Researcher: The target is an anti-sigma factor antagonist from Ectothiorhodospiraceae. Its site mixes exposed hydrophobic side chains with serines and charges of both signs, so how does a minibinder cover the greasy parts without stranding polar groups away from water?

The target sequence is: MQVNEETIDGVLVVSPAGRLDSNTSPEFEAHLFQRMEEHPSLVIRFGDVDYISSAGLRVMLMTAKKVKQNGGRLVLCEIGDPIREVFEISGFLTILEVCDDPRGAVERVNA

The starting binder is: SFREEIKEEYKKAFKIMREYLKKNGQLDEGFEDDFPNFDDLEDLGLDDDELFSIVKKIKERLQ

A model of the two together, with the target as the first chain:
């Protein structure tokens, strides 16, 4: 799974591409946890993610837990078709912070 | 306790959600093993109202 990164206004923005499933999620989780050692807050762009499984959802929850422990904020953005339905039926959108685009997400992290 | 009641309702909602995803061809192979259980939600530090909101949202989507 390809993961791109950029820094916007001091905030690490992570952009995974392809599938977040049981095969790819362990590597992605390890990547995020390594990056959080230097970046207490994160923005994750889902615009290039075309599939998310329960394993991928679990990674998002574990990341949110770690970010909260670090005193930071996690904001997700660009959650659209085909993955939006999975996020919505899980009930997790009531506890995960979501925006439409990465600029809005970075503003929330820095607010 | 209210927390224990929410836990039982989450187990029911999880079952309904699994059946919904299965019926619509959206259930992946890892769902049952990887999906967050109630202990995972508690570890996030959510209060009772937040936990209840998750359960309520699942039920609203799947009625």
């Amino acid at each position: 799974m390809q993961v791109n990164e950029e820094t916007i206004d001091g905030v690490l923005v992570v952009s995974p591409a392809g599938r977040l499933d049981s095969n790819t999620s362990p590597e992605f989780e390890a990547h995020l946890f390594q990056r959080m050692e230097e970046h207490p807050s994160l923005v994750i762009r889902f615009g290039d993610v075309d599939y998310i499984s329960s394993a991928g959802l679990r990674v998002m929850l574990m990341t949110a837990k770690k970010v909260k422990q670090n005193g930071g904020r996690l904001v997700l953005c660009e959650i659209g078709d085909p993955i939006r339905e999975v996020f919505e039926i899980s009930g997790f959108l009531t506890i995960l912070e979501v925006c439409d685009d990465p600029r809005g997400a970075v503003e929330r992290v820095n607010a | 306790s209210f927390r224990e009641e929410i836990k039982e309702e989450y187990k029911k909602a999880f079952k309904i959600m699994r059946e919904y995803l299965k019926k619509n061809g959206q259930l992946d192979e890892g769902f049952e093993d990887d999906f967050p259980n109630f202990d995972d939600l508690e570890d996030l530090g959510l209060d009772d109202d937040e936990l209840f909101s998750i359960v309520k949202k699942i039920k609203e989507r799947l009625q």

Modeller: All structures and binding effects here are computed rather than measured. Each mutant is compared with the template, meaning the best design so far, and mutations always refer to the binder.

Researcher: What does F31W+D34Y do?

Modeller: Predicted binding is weaker. In the template's loop, F31 rests on target S54, while D34 grazes target S22, S54, A55 and R58. The bulkier replacements may not fit, but the mutant cannot be placed reliably.

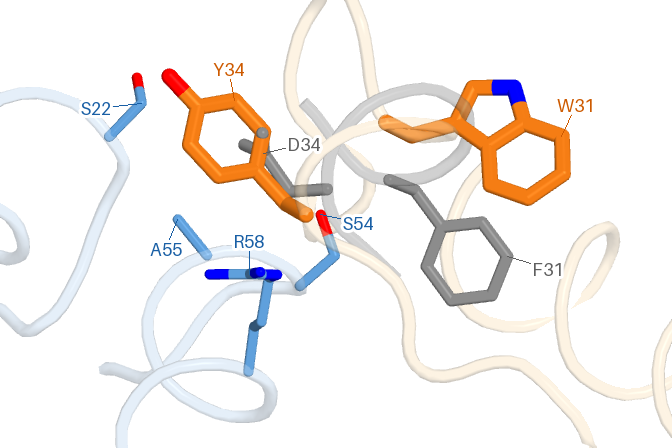
D34Y+F31W is shown near target S22, S54, A55 and R58, with old side chains gray, new ones orange and target residues blue. Only one of the repeated predictions is pictured each time, with dashes for its possible hydrogen bonds; a bond that most other predictions lack is treated as absent in the text.

Researcher: And L46G+I54V+I58V?

Modeller: The modelled interface deteriorates. The binder's loop residue L46 and third-helix I54 and I58 together cover target S90, G91, F92 and I95. Trimming all three plausibly removes hydrophobic packing, though no dependable pose emerges.

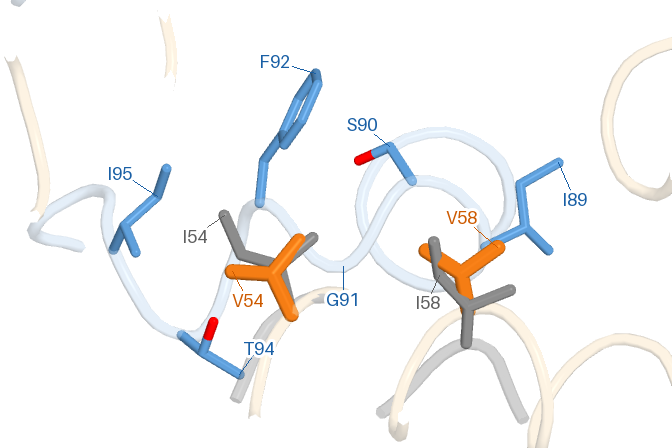
I54V+I58V appears beside target I89, S90, G91, F92, T94 and I95.

Researcher: What about L21F+F35L?

Modeller: Predicted binding is much stronger, and this becomes the template. On the binder's first helix, L21 reaches only target I89, whereas F21 spans L57, V86, I89 and S90, a largely hydrophobic patch suited to a broad ring. In the binder's loop, L35 surrenders most of F35's packing, while Q26 gains hydrogen bonds to target I52 and S54. Neither mutation can be credited alone.

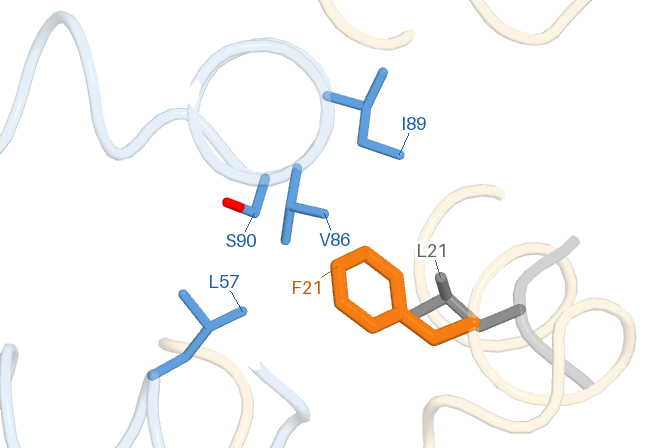
L21F sits among target L57, V86, I89 and S90, with the old binder overlaid on the new pose.

Researcher: How does L27P+D28L+D33T fare?

Modeller: It is a far poorer predicted binder, with no trustworthy placement. Template loop residues L27 and D33 hardly meet the target, but D28 hydrogen-bonds to target S53, S54 and A55. Leucine's side chain cannot do that, and proline may also distort the loop.

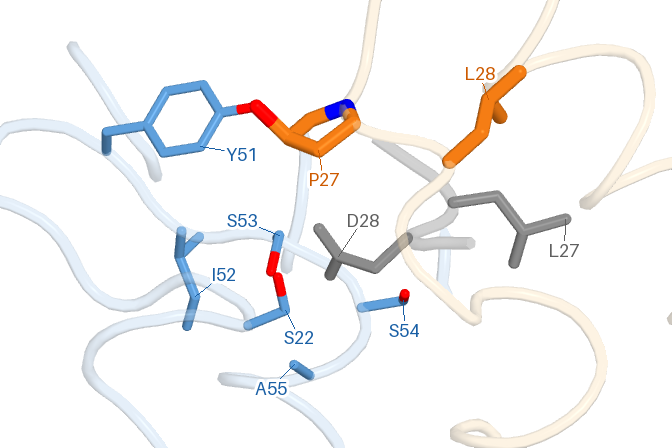
D28L+L27P is drawn beside target S22 and Y51 through A55.

Researcher: And Q26E+G45D?

Modeller: The modelled interface deteriorates sharply. Binder Q26 lies against target Y51 and bonds to I52 and S54; E26 merely brushes Y51, and binder D28 loses hydrogen bonds too. A charge may be unwelcome beside this stretch of target backbone. In the binder's other loop, G45 grazes target K68, and D45 finds no lasting partner.

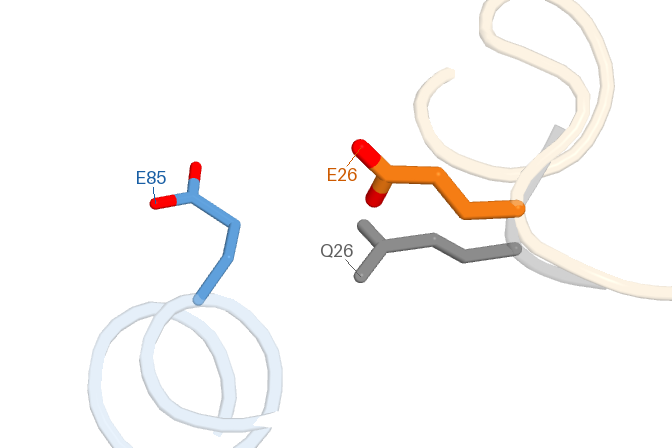
Q26E is shown with target E85, the old binder superimposed on the new pose.

Researcher: What comes of D28E+F31Y?

Modeller: Predicted binding is essentially unchanged, so the template stays. Binder Y31 covers target S22 and A55 just as F31 does. Binder E28 still bonds to target S53 and S54 and trades a bond to A55 for bonds to S22, but approaches the negative D21. Gains and costs may cancel.

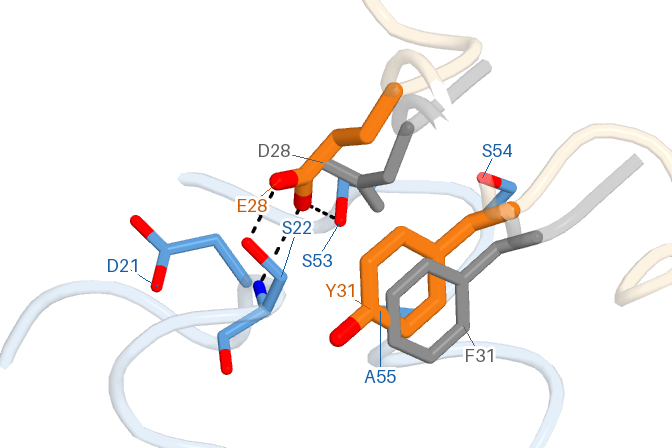
D28E+F31Y appears with target D21, S22, S53, S54 and A55.

Researcher: What happens with G25K+P36D+R61K?

Modeller: Predicted binding is much weaker. Binder loop residue P36 covers target L61, F92 and I95, nonpolar company ill suited to aspartate, and neither D36 nor K25 holds a contact. On the binder's third helix, K61 still touches target I89 but lacks R61's salt bridges to E85 and E88. The pose also shifts, obscuring individual effects.

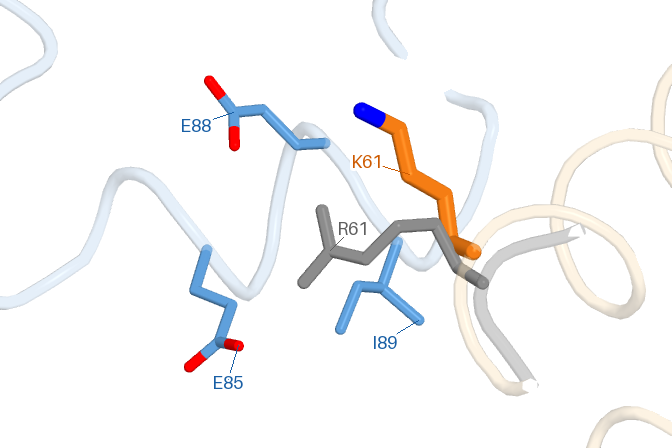
R61K is drawn with target E85, E88 and I89.

Researcher: And Y20M+I54Q?

Modeller: This pair is predicted to diminish binding greatly. On the binder's first helix, M20 meets target I89 as Y20 does. Binder I54 rests on target T94 and I95, and Q54 adds hydrogen bonds to G91 and T94, which may not repay burying an amide. Binder Q26 also loses its hold on target Y51 and I52.

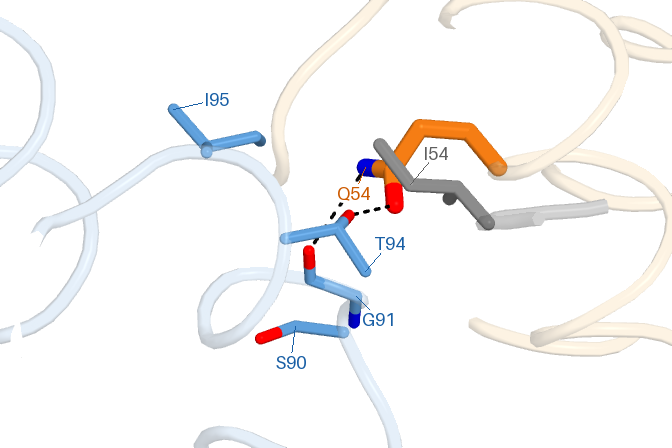
I54Q sits beside target S90, G91, T94 and I95.

Researcher: What does F21D+L44E do?

Modeller: The modelled interface deteriorates severely, leaving no reliable pose. Binder D21 would bring a charge to the hydrophobic patch that F21 covers, a likely penalty. On the binder's second helix, E44 replaces a leucine lying against target A64 and K65.

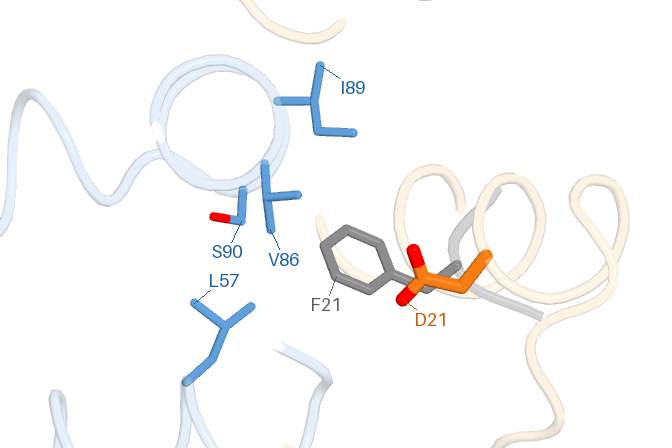
F21D is overlaid on the template's pose, near target L57, V86, I89 and S90.

Researcher: How about F21I+L44Y+K57L?

Modeller: It is a much poorer predicted binder, and its placement is uncertain. Binder I21 may fill the patch less well than phenylalanine, and Y44 may crowd target A64 and K65. The template's third-helix K57 has no persistent contact to lose.

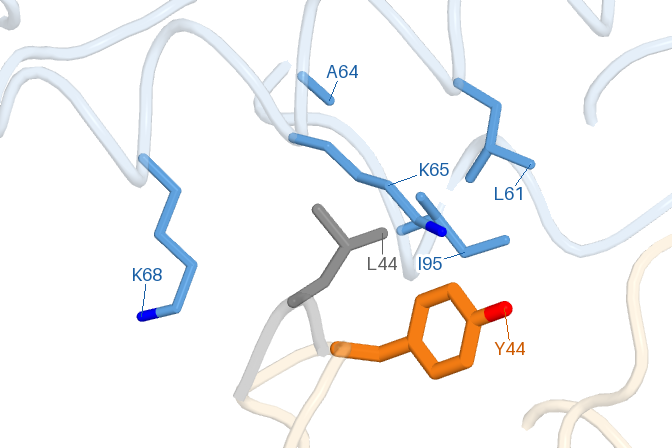
L44Y is superimposed on the template's pose, beside target L61, A64, K65, K68 and I95.

Researcher: And D28Y+D34L?

Modeller: Predicted binding is far weaker, with no credible pose. Both template aspartates hydrogen-bond to the backbone of target A55, and D28 also engages S53 and S54. A bulky ring and a nonpolar side chain probably cannot sustain that network.

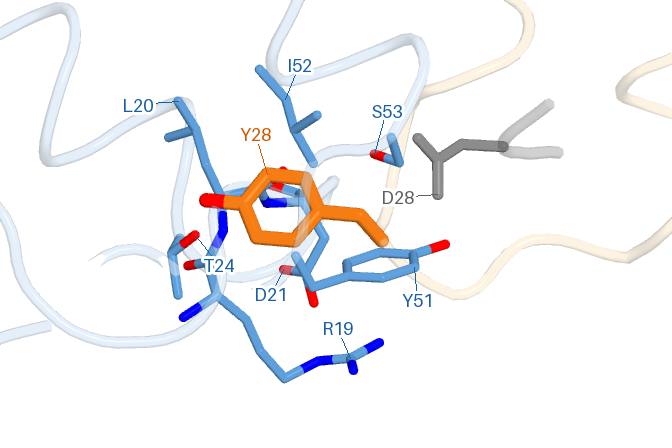
D28Y is placed on the template's pose, near target D21, Y51, I52 and S53.

Researcher: What about D28E+D40E?

Modeller: The modelled interface deteriorates markedly. Binder E28 bonds to target S22 and S53 but lacks D28's bonds to S54 and A55. On the binder's second helix, D40 lies against target L61 and pairs with K65, whereas E40 turns to R58. Since D28E is tolerated alongside F31Y, suspicion falls on D40E, without proof.

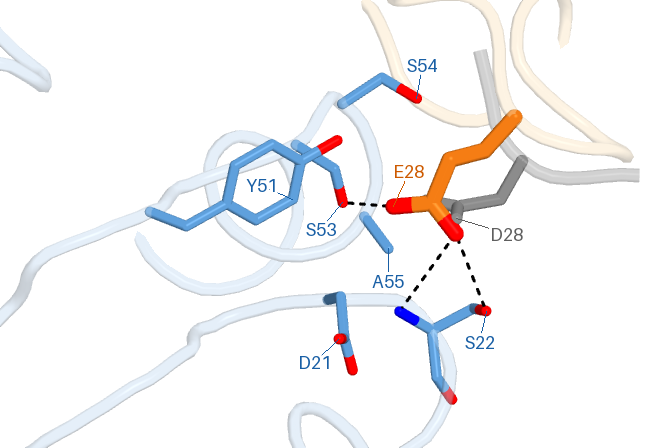
D28E is shown among target D21, S22, Y51, S53, S54 and A55.

Researcher: How does G25R+F31E+I54L fare?

Modeller: It is a poorer predicted binder. Binder R25 gains a backbone hydrogen bond to target Y51, and L54 adds target G91 to I54's contacts. However, E31 gives up F31's packing against target S22 and A55, which may outweigh both gains.

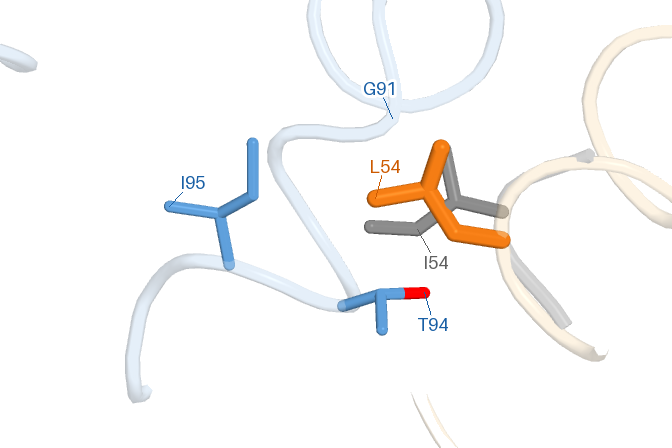
I54L appears next to target G91, T94 and I95.

Researcher: And F21W+L35F+I58M?

Modeller: These are predicted to diminish binding. Binder W21 keeps target L57, V86 and I89 but loses S90; F35 regains target F92, and M58, like I58, only skims the surface. Binder Q26 lets go of target Y51 and I52, so the larger rings may displace the loop.

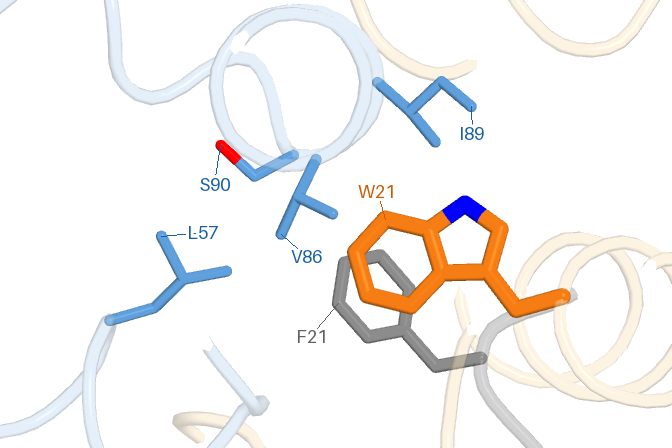
F21W is drawn with target L57, V86, I89 and S90.

Researcher: What comes of D28L+F31R+D43V?

Modeller: Predicted binding is much weaker. Binder L28 and R31 keep none of their predecessors' contacts around target S22 and A55, and second-helix V43 cannot form D43's salt bridge to target K65. Any of these losses could matter.

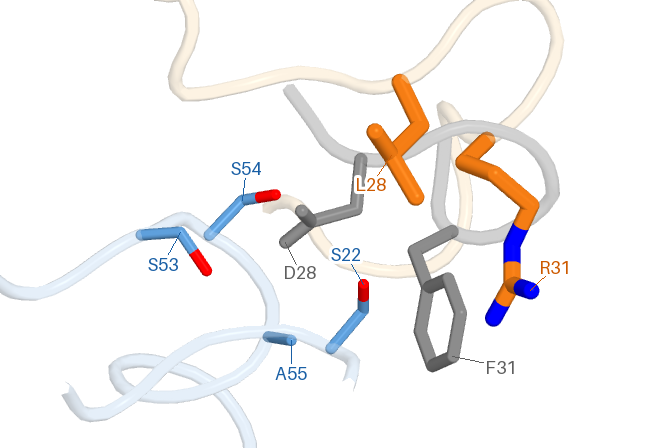
D28L+F31R is shown near target S22, S53, S54 and A55.

Researcher: What about Q26L+D43E+I54V?

Modeller: The modelled interface improves, making this the template. Binder L26 loses the glutamine's bond to target I52, but keeps its backbone bonds to S54 and touches V86 as well as Y51, suitable neighbours for leucine. Binder E43 retains the salt bridge to target K65 and adds packing there, while V54 still covers target T94 and I95. Their shares cannot be separated.

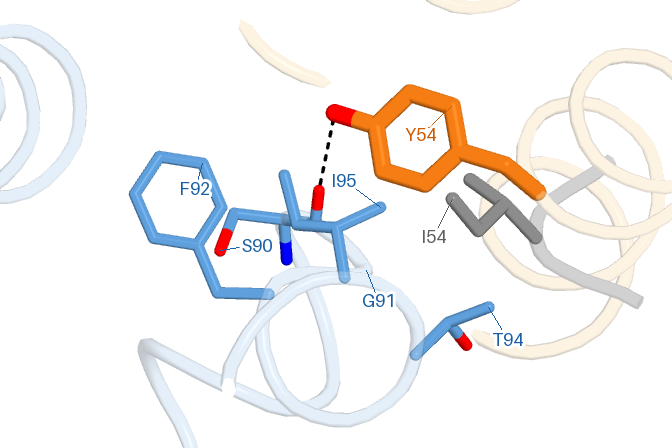
I54Y is drawn beside target S90, G91, F92, T94 and I95.

Researcher: That exchange runs ahead of the order. Before it, on the template carrying only L21F+F35L, what does D34Y+D40Q+I54Y do?

Modeller: It is a far poorer predicted binder, with no dependable pose. Binder Q40 lacks D40's charge for target K65. The tyrosines may be too large where D34 meets target S54 and R58 and where I54 meets target T94 and I95. The mutations carried forward are therefore L21F+F35L and then Q26L+D43E+I54V.

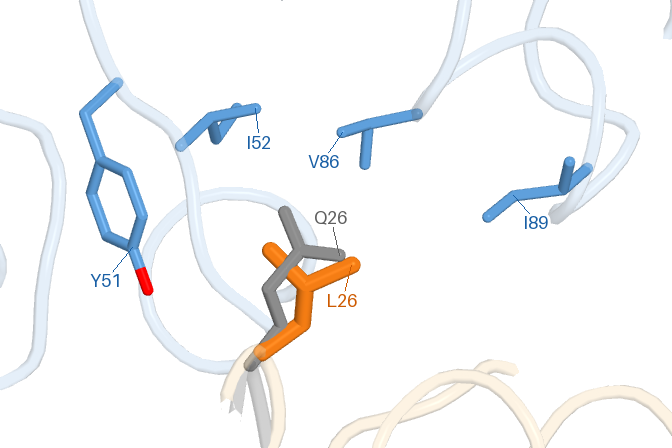
Q26L appears with target Y51, I52, V86 and I89.

Researcher: On that template, what does D28E+D34G do?

Modeller: It is predicted to boost binding and becomes the template. Binder E28 gains hydrogen bonds to target S22, despite nearing D21. Binder G34 gives up D34's packing against target S54 and R58, but binder D33 now pairs with R58 and the backbone of F31 bonds to S54. Glycine may let the loop settle closer, though neither mutation is isolated.

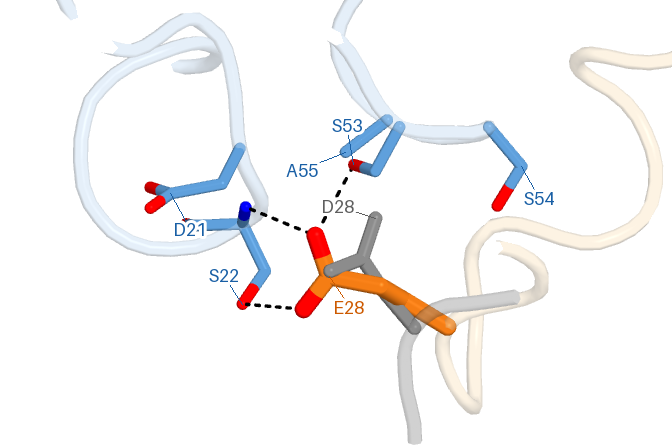
D28E sits among target D21, S22, S53, S54 and A55.

Researcher: And D33G+G34D?

Modeller: Predicted binding is far weaker. Binder D34 again rests on target S54 and R58, but G33 cannot keep D33's salt bridge to R58, and binder F31 loses its backbone bond to S54. The exact placement of acid and glycine appears to matter.

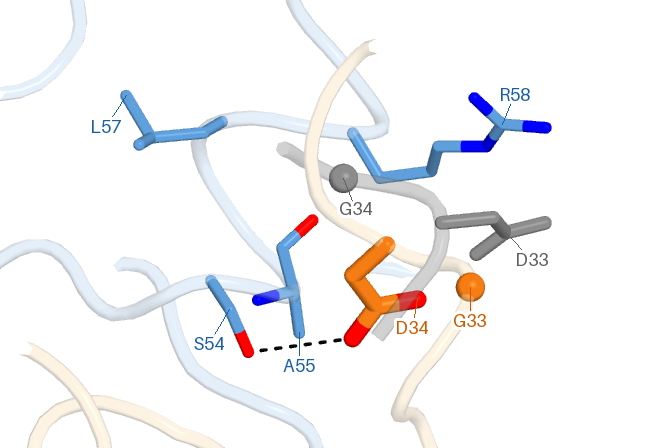
G34D+D33G is shown with target S54, A55, L57 and R58.

Researcher: Which design is best overall?

Modeller: The one carrying L21F+Q26L+D28E+D34G+F35L+D43E+I54V, a far better predicted binder than the start, with a confidently modelled interface.

Its sequence is: SFREEIKEEYKKAFKIMREYFKKNGLLEEGFEDGLPNFDDLEELGLDDDELFSVVKKIKERLQ

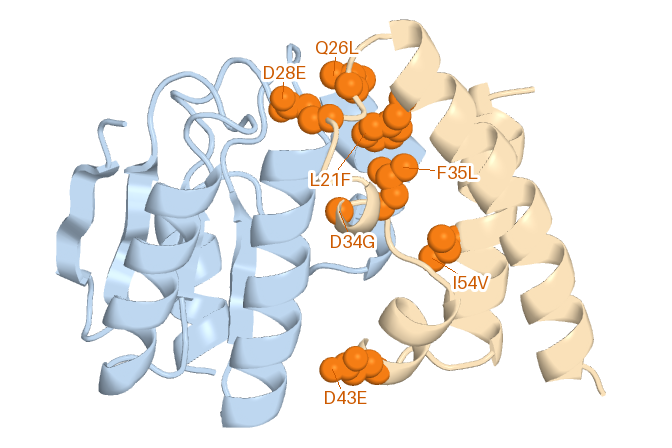
The whole complex shows the target in pale blue and the binder in pale orange, with side chains that differ from the start as orange spheres.

Researcher: What does this target want from a binder?

Modeller: The predictions favor a hydrophobic centre, with binder F21 on target L57, V86, I89 and S90, supported by binder M17 and Y20. Compact nonpolar residues at binder positions 36 and 54 suit target F92, T94 and I95. In the binder's loop, they favor leucine at 26 against target Y51, an acid at 28 for the target's serines, phenylalanine or tyrosine at 31, and aspartate at 33 for target R58, followed by glycine. At the rim, binder D40 and E43 pair with target K65, and binder R61 with target E85 and E88.

They disfavor charges at binder positions 21, 26, 31 and 36, hydrophobic residues at 28, bulk at 34 and loss of the rim's salt bridges. Because every mutant combines mutations, each of these preferences is an inference.